The binder, an antibody Fv, covers a largely acidic surface on the N-terminal lobe of calmodulin. This surface comprises an aspartate-rich loop, a pair of short strands beside it and parts of the surrounding helices. All structures and binding outcomes described here are computed predictions, and none comes from an experiment.

Calmodulin sequence: MADQLTDEQISEFKEAFSLFDKDGDGCITTKELGTVMRSLGQNPTEAELQDMINEVDADGNGTIDFPEFLNLMARKMKDTDSEEELKEAFRVFDKDQNGFISAAELRHVMTNLGEKLTDEEVDEMIREADVDGDGQINYDEFVKVMMAK

Starting Fv: VH: EVQLLESGGGLVQPGGSLRLSCAASGFDFDDYAMSWVRQAPGKGLEWVSSISRSGERTYYADSVKGRFTISRDNSKNTLYLQMNSLRAEDTAVYYCARNGPTEFDDDFLMLVWGQGTTVTVSS VL: QAVLTQPASLSASPGASASLTCTLRSGVSVGINYIYWYQQKPGSPPQYLLYYMNDSDKQQGSGVPSRFSGSKDASANAGILLISGLQSEDEADYYCMISYSRRAVFGGGTKLTVL

Co-folded model of the target and the binder:
């Protein structure tokens, strides 16, 4: 998991982490986690932050050390890569580059990516994503809903 | 010249208490986290406790949690270890150690060690 | 169950190389851990030798000869201390250390004998 970070990424993460370890004990507070991640170009939701905190701070001491932070960043970076891969697949069909594709194009991409969803499952996901009912899907938002599940 | 001088060791009966001190000189004491590491006779190194620069955060090995208290007085450049409810297995040389600065180094990097003070817990 | 495992002893000849291993237990990745190494001679406190994270993030302690170096073996999940050109004064106990769950953990130590 953490093995997928490059030496450059580790160095960048160390610099950002060190700026917030103001009491010099190799730790940052759980309240600083979001700020450190945003300084590194990440945009975690409050729900994502709480999940990360619960994972590393099970005993509730309010701190995160650098190896724990690296593990969290490696997983977040992996999730971002998967999201970007899906967006690129949808973007191929967005000929107007307006961020939307038709329901038929979205179904085609889902089938080509080898998803084991039934036609009924895909139809339900499309209905949920087609908020205004015009048959055009904002695929950035669709990907976010998919990755959240 | 960086120096760490431990004191307060001695012979004590099981259940007794001791307070170790570590006088620091030659560096800006309140810029560094500090640690205690012990070594039982003929055994390896065992981390005991660490304390942040300000003293606001403290960390303990499971073997001493609830019995030992680390503290520091930055105005006196002194690190302390209050040891209560001592047991035979606490018999060791206790080393004071300065951790590295956090800016570009791990806080558990122990660059400077004292000479140690001996604690013997025996009935 | 120990977080760090080191062999109890190792022997090597003067002029040869010794490779000291520090194996992290399953679930603790060597790839995200700074591996610190300490040398201790009889009757003396330990002395810091070096740390190794990767080739771009490593540090030699002050006065530590360049024949001491650190590395990692990812397939064995281990940190490595290499001592080349062994000299009689390298006979000592060697400890590895990592930060683990906001605590410090030492290995059990390796006694290096130079025959």
């Amino acid at each position: 998991m953490a093995d997928q970070l490059t030496d450059e990424q580790i160095s960048e993460f160390k610099e950002a982490f060190s700026l917030f370890d103001k009491d010099g004990d190799g730790c940052i507070t759980t309240k600083e986690l979001g700020t450190v991640m945003r300084s590194l170009g990440q945009n975690p939701t409050e729900a994502e932050l709480q999940d990360m905190i619960n994972e590393v701070d099970a005993d509730g001491n309010g701190t995160i050390d650098f190896p724990e932070f690296l593990n969290l960043m490696a997983r977040k970076m992996k999730d971002t890569d998967s999201e970007e891969e899906l967006k690129e697949a949808f973007r191929v069909f967005d000929k107007d580059q307006n961020g939307f594709i038709s329901a038929a194009e979205l179904r085609h991409v889902m089938t080509n990516l080898g998803e084991k969803l039934t036609d009924e499952e895909v139809d339900e996901m499309i209905r949920e994503a087609d908020v205004d009912g015009d048959g055009q899907i904002n695929y950035d938002e669709f990907v976010k809903v998919m990755m959240a599940k | 010249e960086v120096q760490l001088l431990e004191s307060g060791g001695g012979l004590v009966q099981p259940g007794g208490s001791l307070r170790l001190s570590c006088a620091a000189s030659g560096f800006d004491f309140d810029d560094y986290a500090m640690s205690w590491v012990r070594q039982a006779p003929g055994k390896g190194l065992e981390w005991v406790s660490s304390i942040s620069r300000s003293g606001e955060r403290t960390y303990y090995a499971d073997s001493v949690k609830g019995r030992f208290t680390i503290s520091r007085d930055n105005s006196k450049n002194t690190l302390y270890l209050q040891m209560n409810s001592l047991r035979a297995e606490d018999t060791a040389v206790y080393y004071c150690a300065r951790n590295g600065p956090t800016e570009f180094d791990d806080d558990f990097l122990m660059l400077v060690w004292g000479q140690g003070t001996t604690v013997t817990v025996s009935s | 169950q120990a977080v760090l495992t080191q062999p109890a002893s190792l022997s090597a000849s003067p002029g040869a190389s010794a490779s000291l291993t520090c194996t992290l237990r399953s679930g603790v990745s060597v790839g995200i851990n700074y591996i610190y190494w300490y040398q201790q001679k009889p009757g003396s406190p330990p002395q810091y030798l070096l740390y190794y994270m990767n080739d771009s993030d490593k540090q030699q302690g002050s006065g530590v000869p360049s024949r001491f170096s650190g590395s990692k073996d990812a397939s064995a999940n281990a940190g490595i201390l290499l001592i080349s050109g062994l000299q009689s004064e390298d006979e000592a106990d060697y400890y590895c250390m990592i930060s683990y769950s906001r605590r410090a953990v030492f290995g059990g130590g390796t006694k290096l004998t130079v025959l």

Numbering is sequential along each chain and follows no antibody scheme. Binder residues are marked VH or VL, and unmarked residues belong to calmodulin. Each trial is built on and compared with the reference, meaning the best design so far, initially the starting Fv.

## Trial 1: VL Ser99Gly/Ser101Gly

The double replacement VL Ser99Gly/Ser101Gly is predicted to be damaging. Both CDR-L3 serines lightly contact Asp65, with the first also near Pro67 and the second near Glu68. Glycine removes their hydroxyls and may loosen the loop, but the variant cannot be placed reliably on calmodulin, so its contacts are unknown.

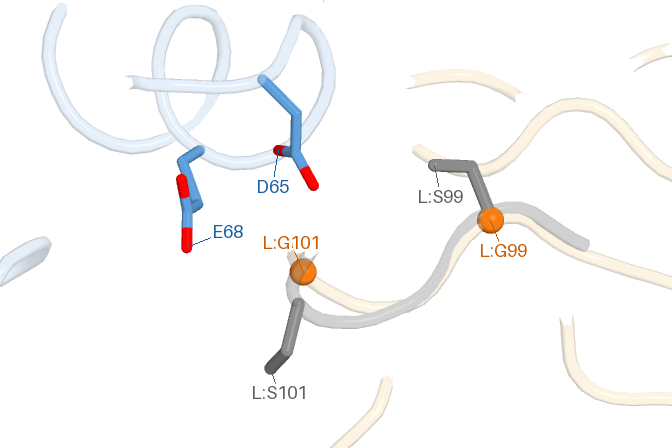
VL Ser99Gly/Ser101Gly is overlaid on the reference pose near Asp65 and Glu68, with old side chains in gray, new ones in orange and target residues in blue. Dashes in these pictures mark polar contacts in a single prediction; only those that persist from model to model count as bonds in the text.

## Trial 2: VH Ser52His

VH Ser52His comes out behind in the prediction. In the reference, this CDR-H2 serine hydrogen-bonds to Asp23 and rests against both Asp23 and Asp25 in the acidic loop. No dependable pose emerges for the variant, although an imidazole ring is plausibly too large for a site that suits a small hydroxyl.

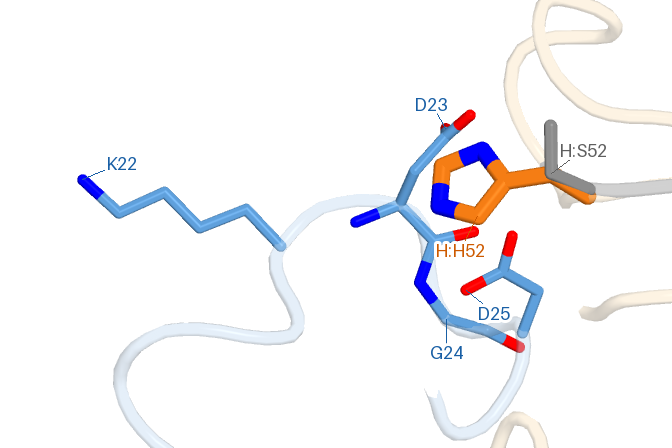
VH Ser52His is overlaid on the reference pose beside Lys22, Asp23, Gly24 and Asp25.

## Trial 3: VH Ser54Pro

With VH Ser54Pro, the modelled interaction gets weaker. The serine, also in CDR-H2, hydrogen-bonds to Asp23 through both its backbone and its side chain. Proline has neither an amide hydrogen nor a hydroxyl to offer a carboxylate, which is a likely explanation, though the variant's binding geometry is uncertain.

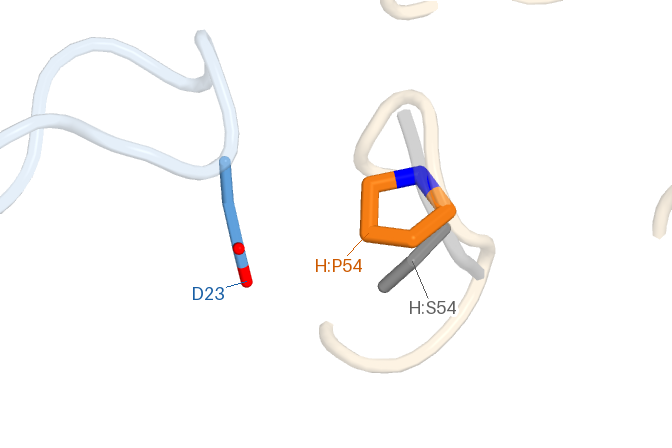
VH Ser54Pro is shown next to Asp23.

## Trial 4: VL Ser101Tyr

VL Ser101Tyr underperforms in silico. The original serine only grazes Asp65 and Glu68, and the tyrosine variant yields no trustworthy model of the complex. A lightly contacting position need not have spare room, and the aromatic ring may crowd this part of CDR-L3.

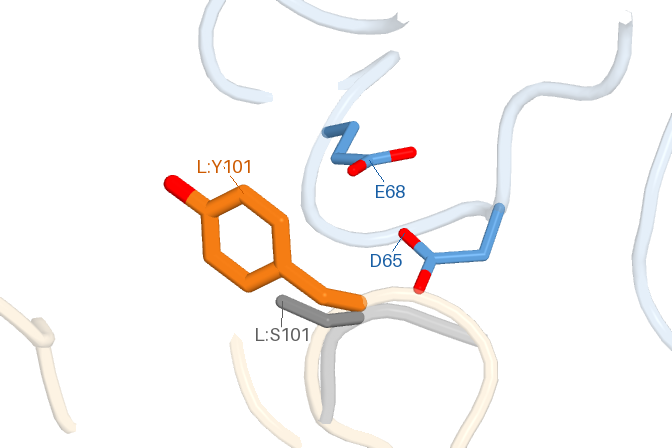
VL Ser101Tyr is shown with Asp65 and Glu68.

## Trial 5: VH Tyr59Phe/VL Ser101Ile

The pair VH Tyr59Phe/VL Ser101Ile is computed to be unfavorable. VH Tyr59 in CDR-H2 lies against Asp25 and hydrogen-bonds to it, and phenylalanine lacks the hydroxyl for that bond. Isoleucine meanwhile puts a branched nonpolar group at a position bordering Asp65 and Glu68. Either could be responsible, and the pose is too uncertain to distinguish them. The starting Fv remains the reference.

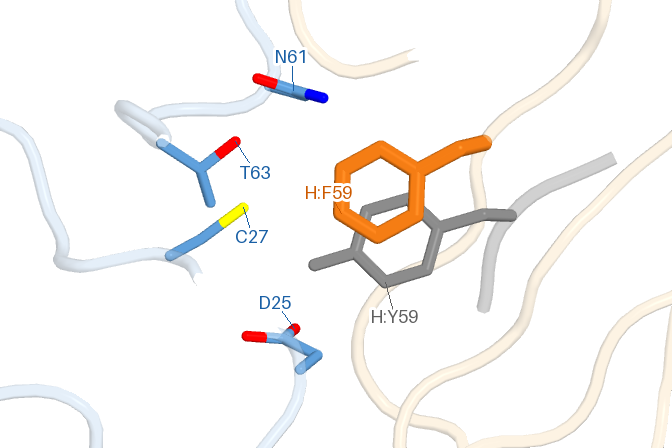
VH Tyr59Phe is shown among Asp25, Cys27, Asn61 and Thr63.

## Trial 6: VH Asp105Gly/Asp107Gly

VH Asp105Gly/Asp107Gly comes out far ahead in the prediction. The two CDR-H3 aspartates make only marginal contact, with Lys14 and Gly26 respectively. After replacement, the backbone of VH Gly105 hydrogen-bonds to Lys14, while VH Gly107 brushes Asp25 and Gly26. VH Tyr59 gains contact with Cys27 and VH Asp106 with Phe66, although Lys14 loses its contact with VL Tyr34 and its salt bridge to VL Asp57.

Removing two carboxylates probably eases repulsion from the acidic surface, and glycine may let the loop settle closer. Neither replacement is tested alone, and both are carried forward in the new reference.

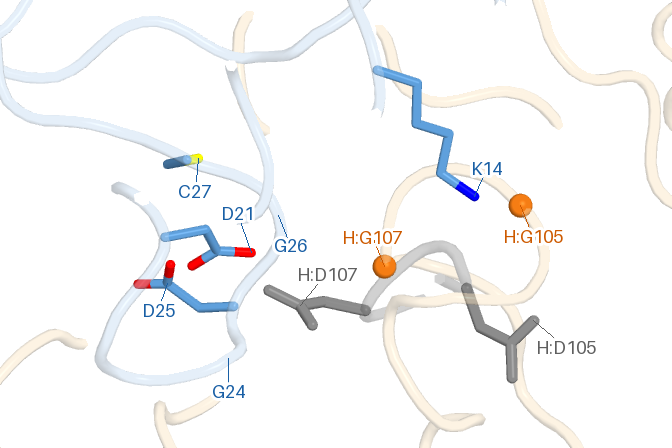
VH Asp105Gly/Asp107Gly is shown with Lys14, Asp21 and the stretch from Gly24 to Cys27.

## Trial 7: VL Arg102Leu

The modelled interaction weakens with VL Arg102Leu. This CDR-L3 arginine lies across Cys27, Thr63 and Asp65, forms salt bridges with Asp59 and Glu68, and hydrogen-bonds to the Val56 backbone. Leucine rests along Thr63, Ile64 and Asp65 and keeps the main-chain bond to Asp65, but loses the salt bridges and the bond to Val56. Nonpolar contact apparently cannot substitute for a positively charged tip here.

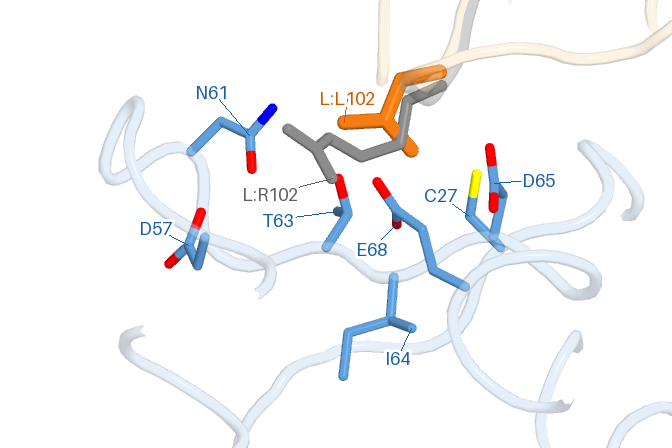
VL Arg102Leu is shown with nearby residues including Cys27, Thr63, Ile64, Asp65 and Glu68.

## Trial 8: VH Arg53Lys/Thr102Gly

VH Arg53Lys/Thr102Gly is predicted to be severely damaging. In CDR-H2, lysine preserves the arginine's backbone-to-backbone bond and contact with Asp23 but no longer lies against Gly24. In CDR-H3, glycine gives up the threonine's close contact with Gly24 and its backbone bond to Lys14. Other contacts shift, including VH Asp106, which leaves Phe66 for a salt bridge with Lys14. Poorer coverage of Gly24 may contribute to the loss, which cannot be assigned to either replacement alone.

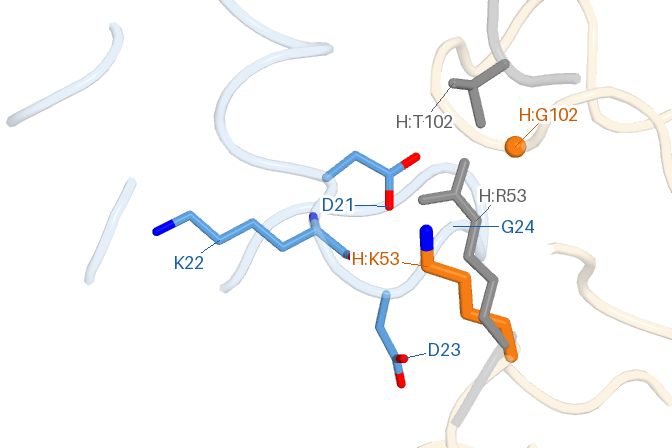
VH Arg53Lys/Thr102Gly is shown beside Asp21, Lys22, Asp23 and Gly24.

## Trial 9: VH Phe108Tyr

VH Phe108Tyr outperforms the reference in silico. The CDR-H3 phenylalanine skims Asp25, Gly26, Cys27 and Asp65, whereas tyrosine sits against Gly26. Elsewhere, VL Asp57 recovers its salt bridge with Lys14, and VL Arg102 adds a hydrogen bond to Asn61 and contact with Ile64. The new hydroxyl has no evident bonding partner on calmodulin, so the benefit may come from better seating of the ring on this polar surface. The tyrosine joins the reference.

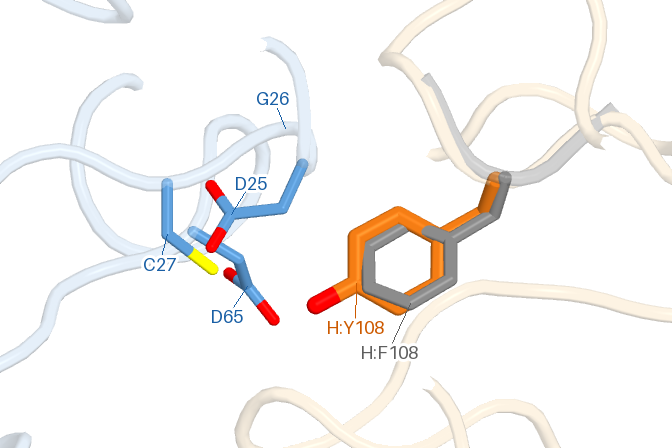
VH Phe108Tyr is shown with Asp25, Gly26, Cys27 and Asp65.

## Trial 10: VH Ser52Asn/VH Arg53Ser/VL Asn54His

The combination VH Ser52Asn/VH Arg53Ser/VL Asn54His is computed to be highly unfavorable. Locally, little seems lost. Both new VH residues still hydrogen-bond to Asp23, though VH Ser53 lacks the Gly24 contact, and the CDR-L2 histidine trades a bond to Asp7 for bonds to its backbone and to Ser11. Among unchanged neighbors, however, VH Ser54 loses its backbone bond to Asp23, and VH Arg57 loses both its Asp21 salt bridge and its bond to the Cys27 backbone. This suggests a disturbed CDR-H2 network, without identifying which replacement is responsible.

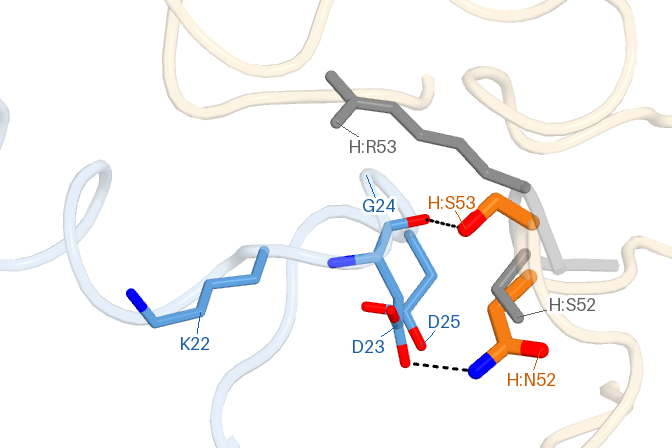
VH Ser52Asn/Arg53Ser is shown against Lys22, Asp23, Gly24 and Asp25.

## Trial 11: VL Gly31Trp/Tyr51Gln

VL Gly31Trp/Tyr51Gln falls behind the reference in the prediction. Where the CDR-L1 glycine hardly reaches Asp3 and Ile10, tryptophan leans on Asp3 and hydrogen-bonds to the Leu5 backbone. The framework glutamine loses the tyrosine's faint contact with Lys14. VH Tyr108 gains contact with Asp25, but the salt bridge from VH Arg57 to Asp21 and the bond from VH Gly105 to Lys14 disappear. The additions at the rim seem not to repay these losses.

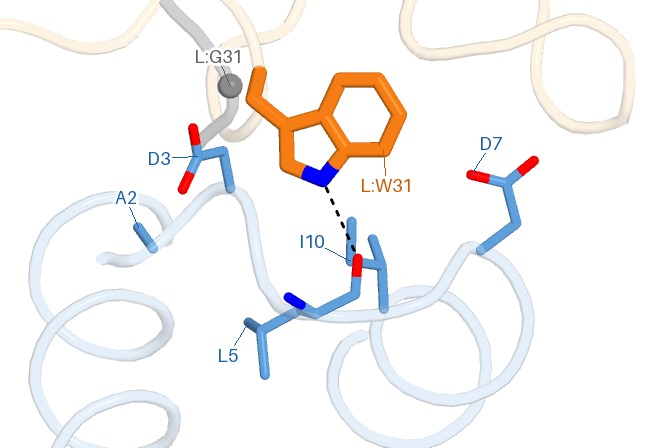
VL Gly31Trp is shown near Ala2, Asp3, Leu5, Asp7 and Ile10.

## Trial 12: VH Arg57Gly/Thr102Val

In silico, VH Arg57Gly/Thr102Val underperforms. The CDR-H2 arginine forms salt bridges with Asp21 and Asp25 and hydrogen-bonds to the Cys27 backbone, whereas glycine makes only glancing contact with Asp23 and Asp25. Valine rests on Gly24 as threonine does. Loss of the arginine's charge pairing is therefore the likelier cause, although the replacements are not tested separately.

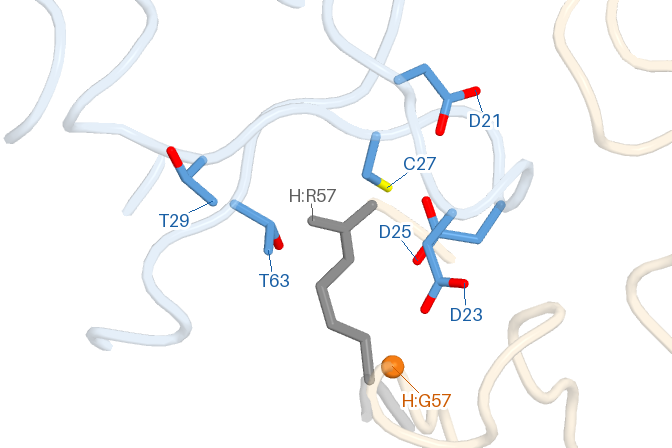
VH Arg57Gly is shown with Asp21, Asp23, Asp25, Cys27, Thr29 and Thr63.

## Trial 13: VL Ser99Ala

The single replacement VL Ser99Ala is predicted to be damaging. In the current reference, this serine hydrogen-bonds to Asp65 and touches Pro67, and alanine retains only the Pro67 contact. VH Tyr108 gains contact with Gly24 and Asp25, but VH Glu103 loses its backbone bond to Lys14, VH Asp106 its contact with Phe66 and VL Ile32 its contact with Pro67. In this background, the hydroxyl may help to position the surrounding interface.

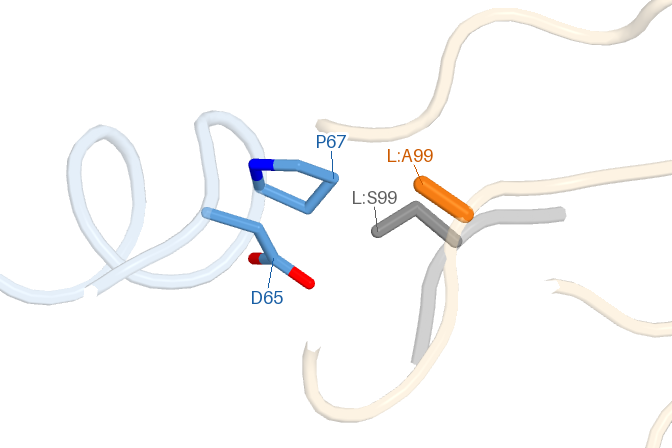
VL Ser99Ala is shown beside Asp65 and Pro67.

## Trial 14: VH Glu103Val

With VH Glu103Val, the modelled interaction gets much weaker. The CDR-H3 glutamate hydrogen-bonds to Lys14 through its backbone, while valine scarcely meets that residue. VL Ser99 also loses its contacts with Asp65 and Pro67. A β-branched side chain may reshape the loop, and a negative charge may be useful near Lys14, but the contacts do not fully explain the size of the effect.

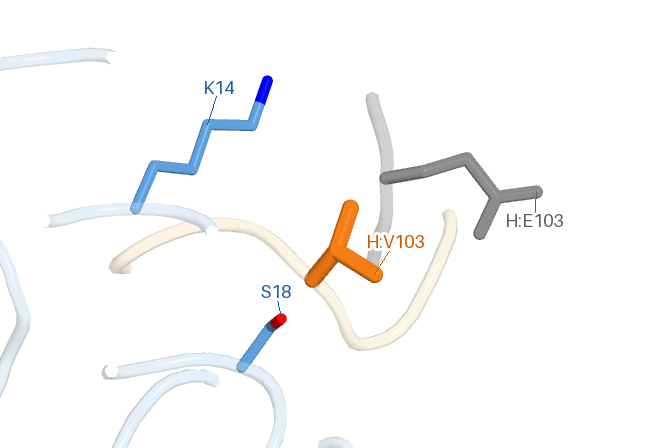
VH Glu103Val is shown with Lys14 and Ser18.

## Trial 15: VH Thr102Pro/VL Ser99Ala/VL Arg102Lys

Together, VH Thr102Pro/VL Ser99Ala/VL Arg102Lys are predicted to be advantageous. Proline keeps the Gly24 contact and may stiffen CDR-H3. Lysine retains the Glu68 salt bridge and the bonds to Val56 and Asp65, gives up Asn61 and Ile64, and adds a bond to the Thr63 backbone. Alanine again touches Pro67 without bonding to Asp65. Since the alanine is unfavorable alone, the gain presumably comes from one or both of the other replacements, or from the combination. All three are kept.

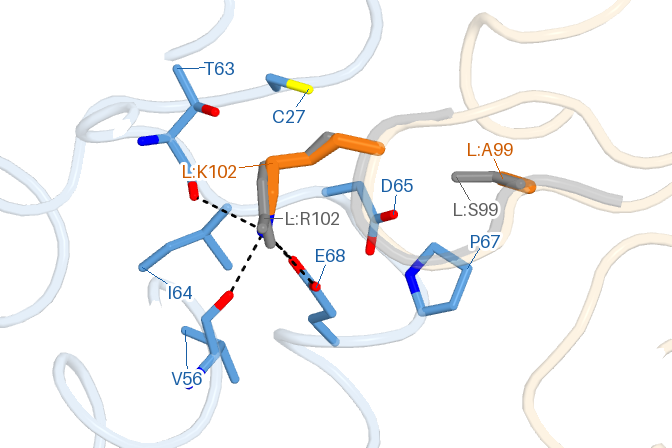
VL Ser99Ala/Arg102Lys is shown with Cys27, Val56, Thr63, Ile64, Asp65, Pro67 and Glu68.

## The resulting design

The design from trial 15 is the best of the series and comes out far ahead of the starting Fv in the prediction. It carries VH Thr102Pro/Asp105Gly/Asp107Gly/Phe108Tyr and VL Ser99Ala/Arg102Lys, and its interface is modelled with confidence.

Final Fv: VH: EVQLLESGGGLVQPGGSLRLSCAASGFDFDDYAMSWVRQAPGKGLEWVSSISRSGERTYYADSVKGRFTISRDNSKNTLYLQMNSLRAEDTAVYYCARNGPPEFGDGYLMLVWGQGTTVTVSS VL: QAVLTQPASLSASPGASASLTCTLRSGVSVGINYIYWYQQKPGSPPQYLLYYMNDSDKQQGSGVPSRFSGSKDASANAGILLISGLQSEDEADYYCMIAYSKRAVFGGGTKLTVL

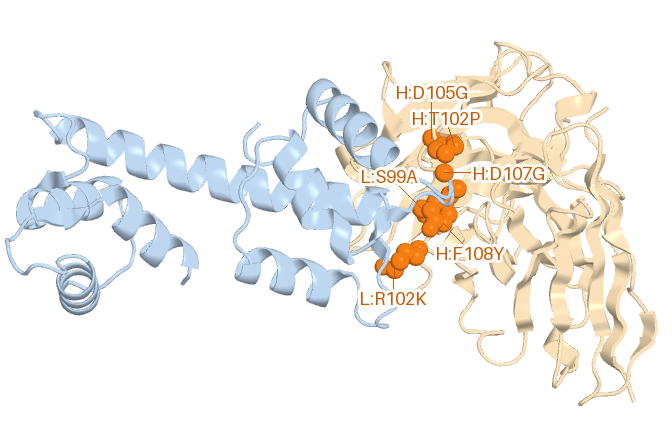
The whole final complex is shown with calmodulin in pale blue, the Fv in pale orange and side chains that differ from the start as orange spheres.

## What this surface wants from a binder

At the acidic loop from Asp21 to Asp25, the predictions favor hydrogen-bond donors and positive charge in CDR-H2: small hydroxyls at VH Ser52 and VH Ser54, a phenol at VH Tyr59, and long basic side chains at VH Arg53 and VH Arg57. Across the strand from Thr63 to Asp65, they favor lysine or arginine at VL position 102, within reach of Glu68. VL Ile32, VL Tyr34 and VL Met53 provide nonpolar contact with the helices, though none is varied.

In CDR-H3, the preferred pattern combines glycines at VH positions 105 and 107, tyrosine against Gly26 and a compact residue such as proline against Gly24. Acidic residues can suit the neighborhood of Lys14, where VH Glu103 and VL Asp57 remain. The predictions argue against poorly paired carboxylates facing the acidic surface, bulky rings at VH position 52 or VL position 101, proline at VH position 54, and nonpolar replacements at VL position 102 or VH position 103.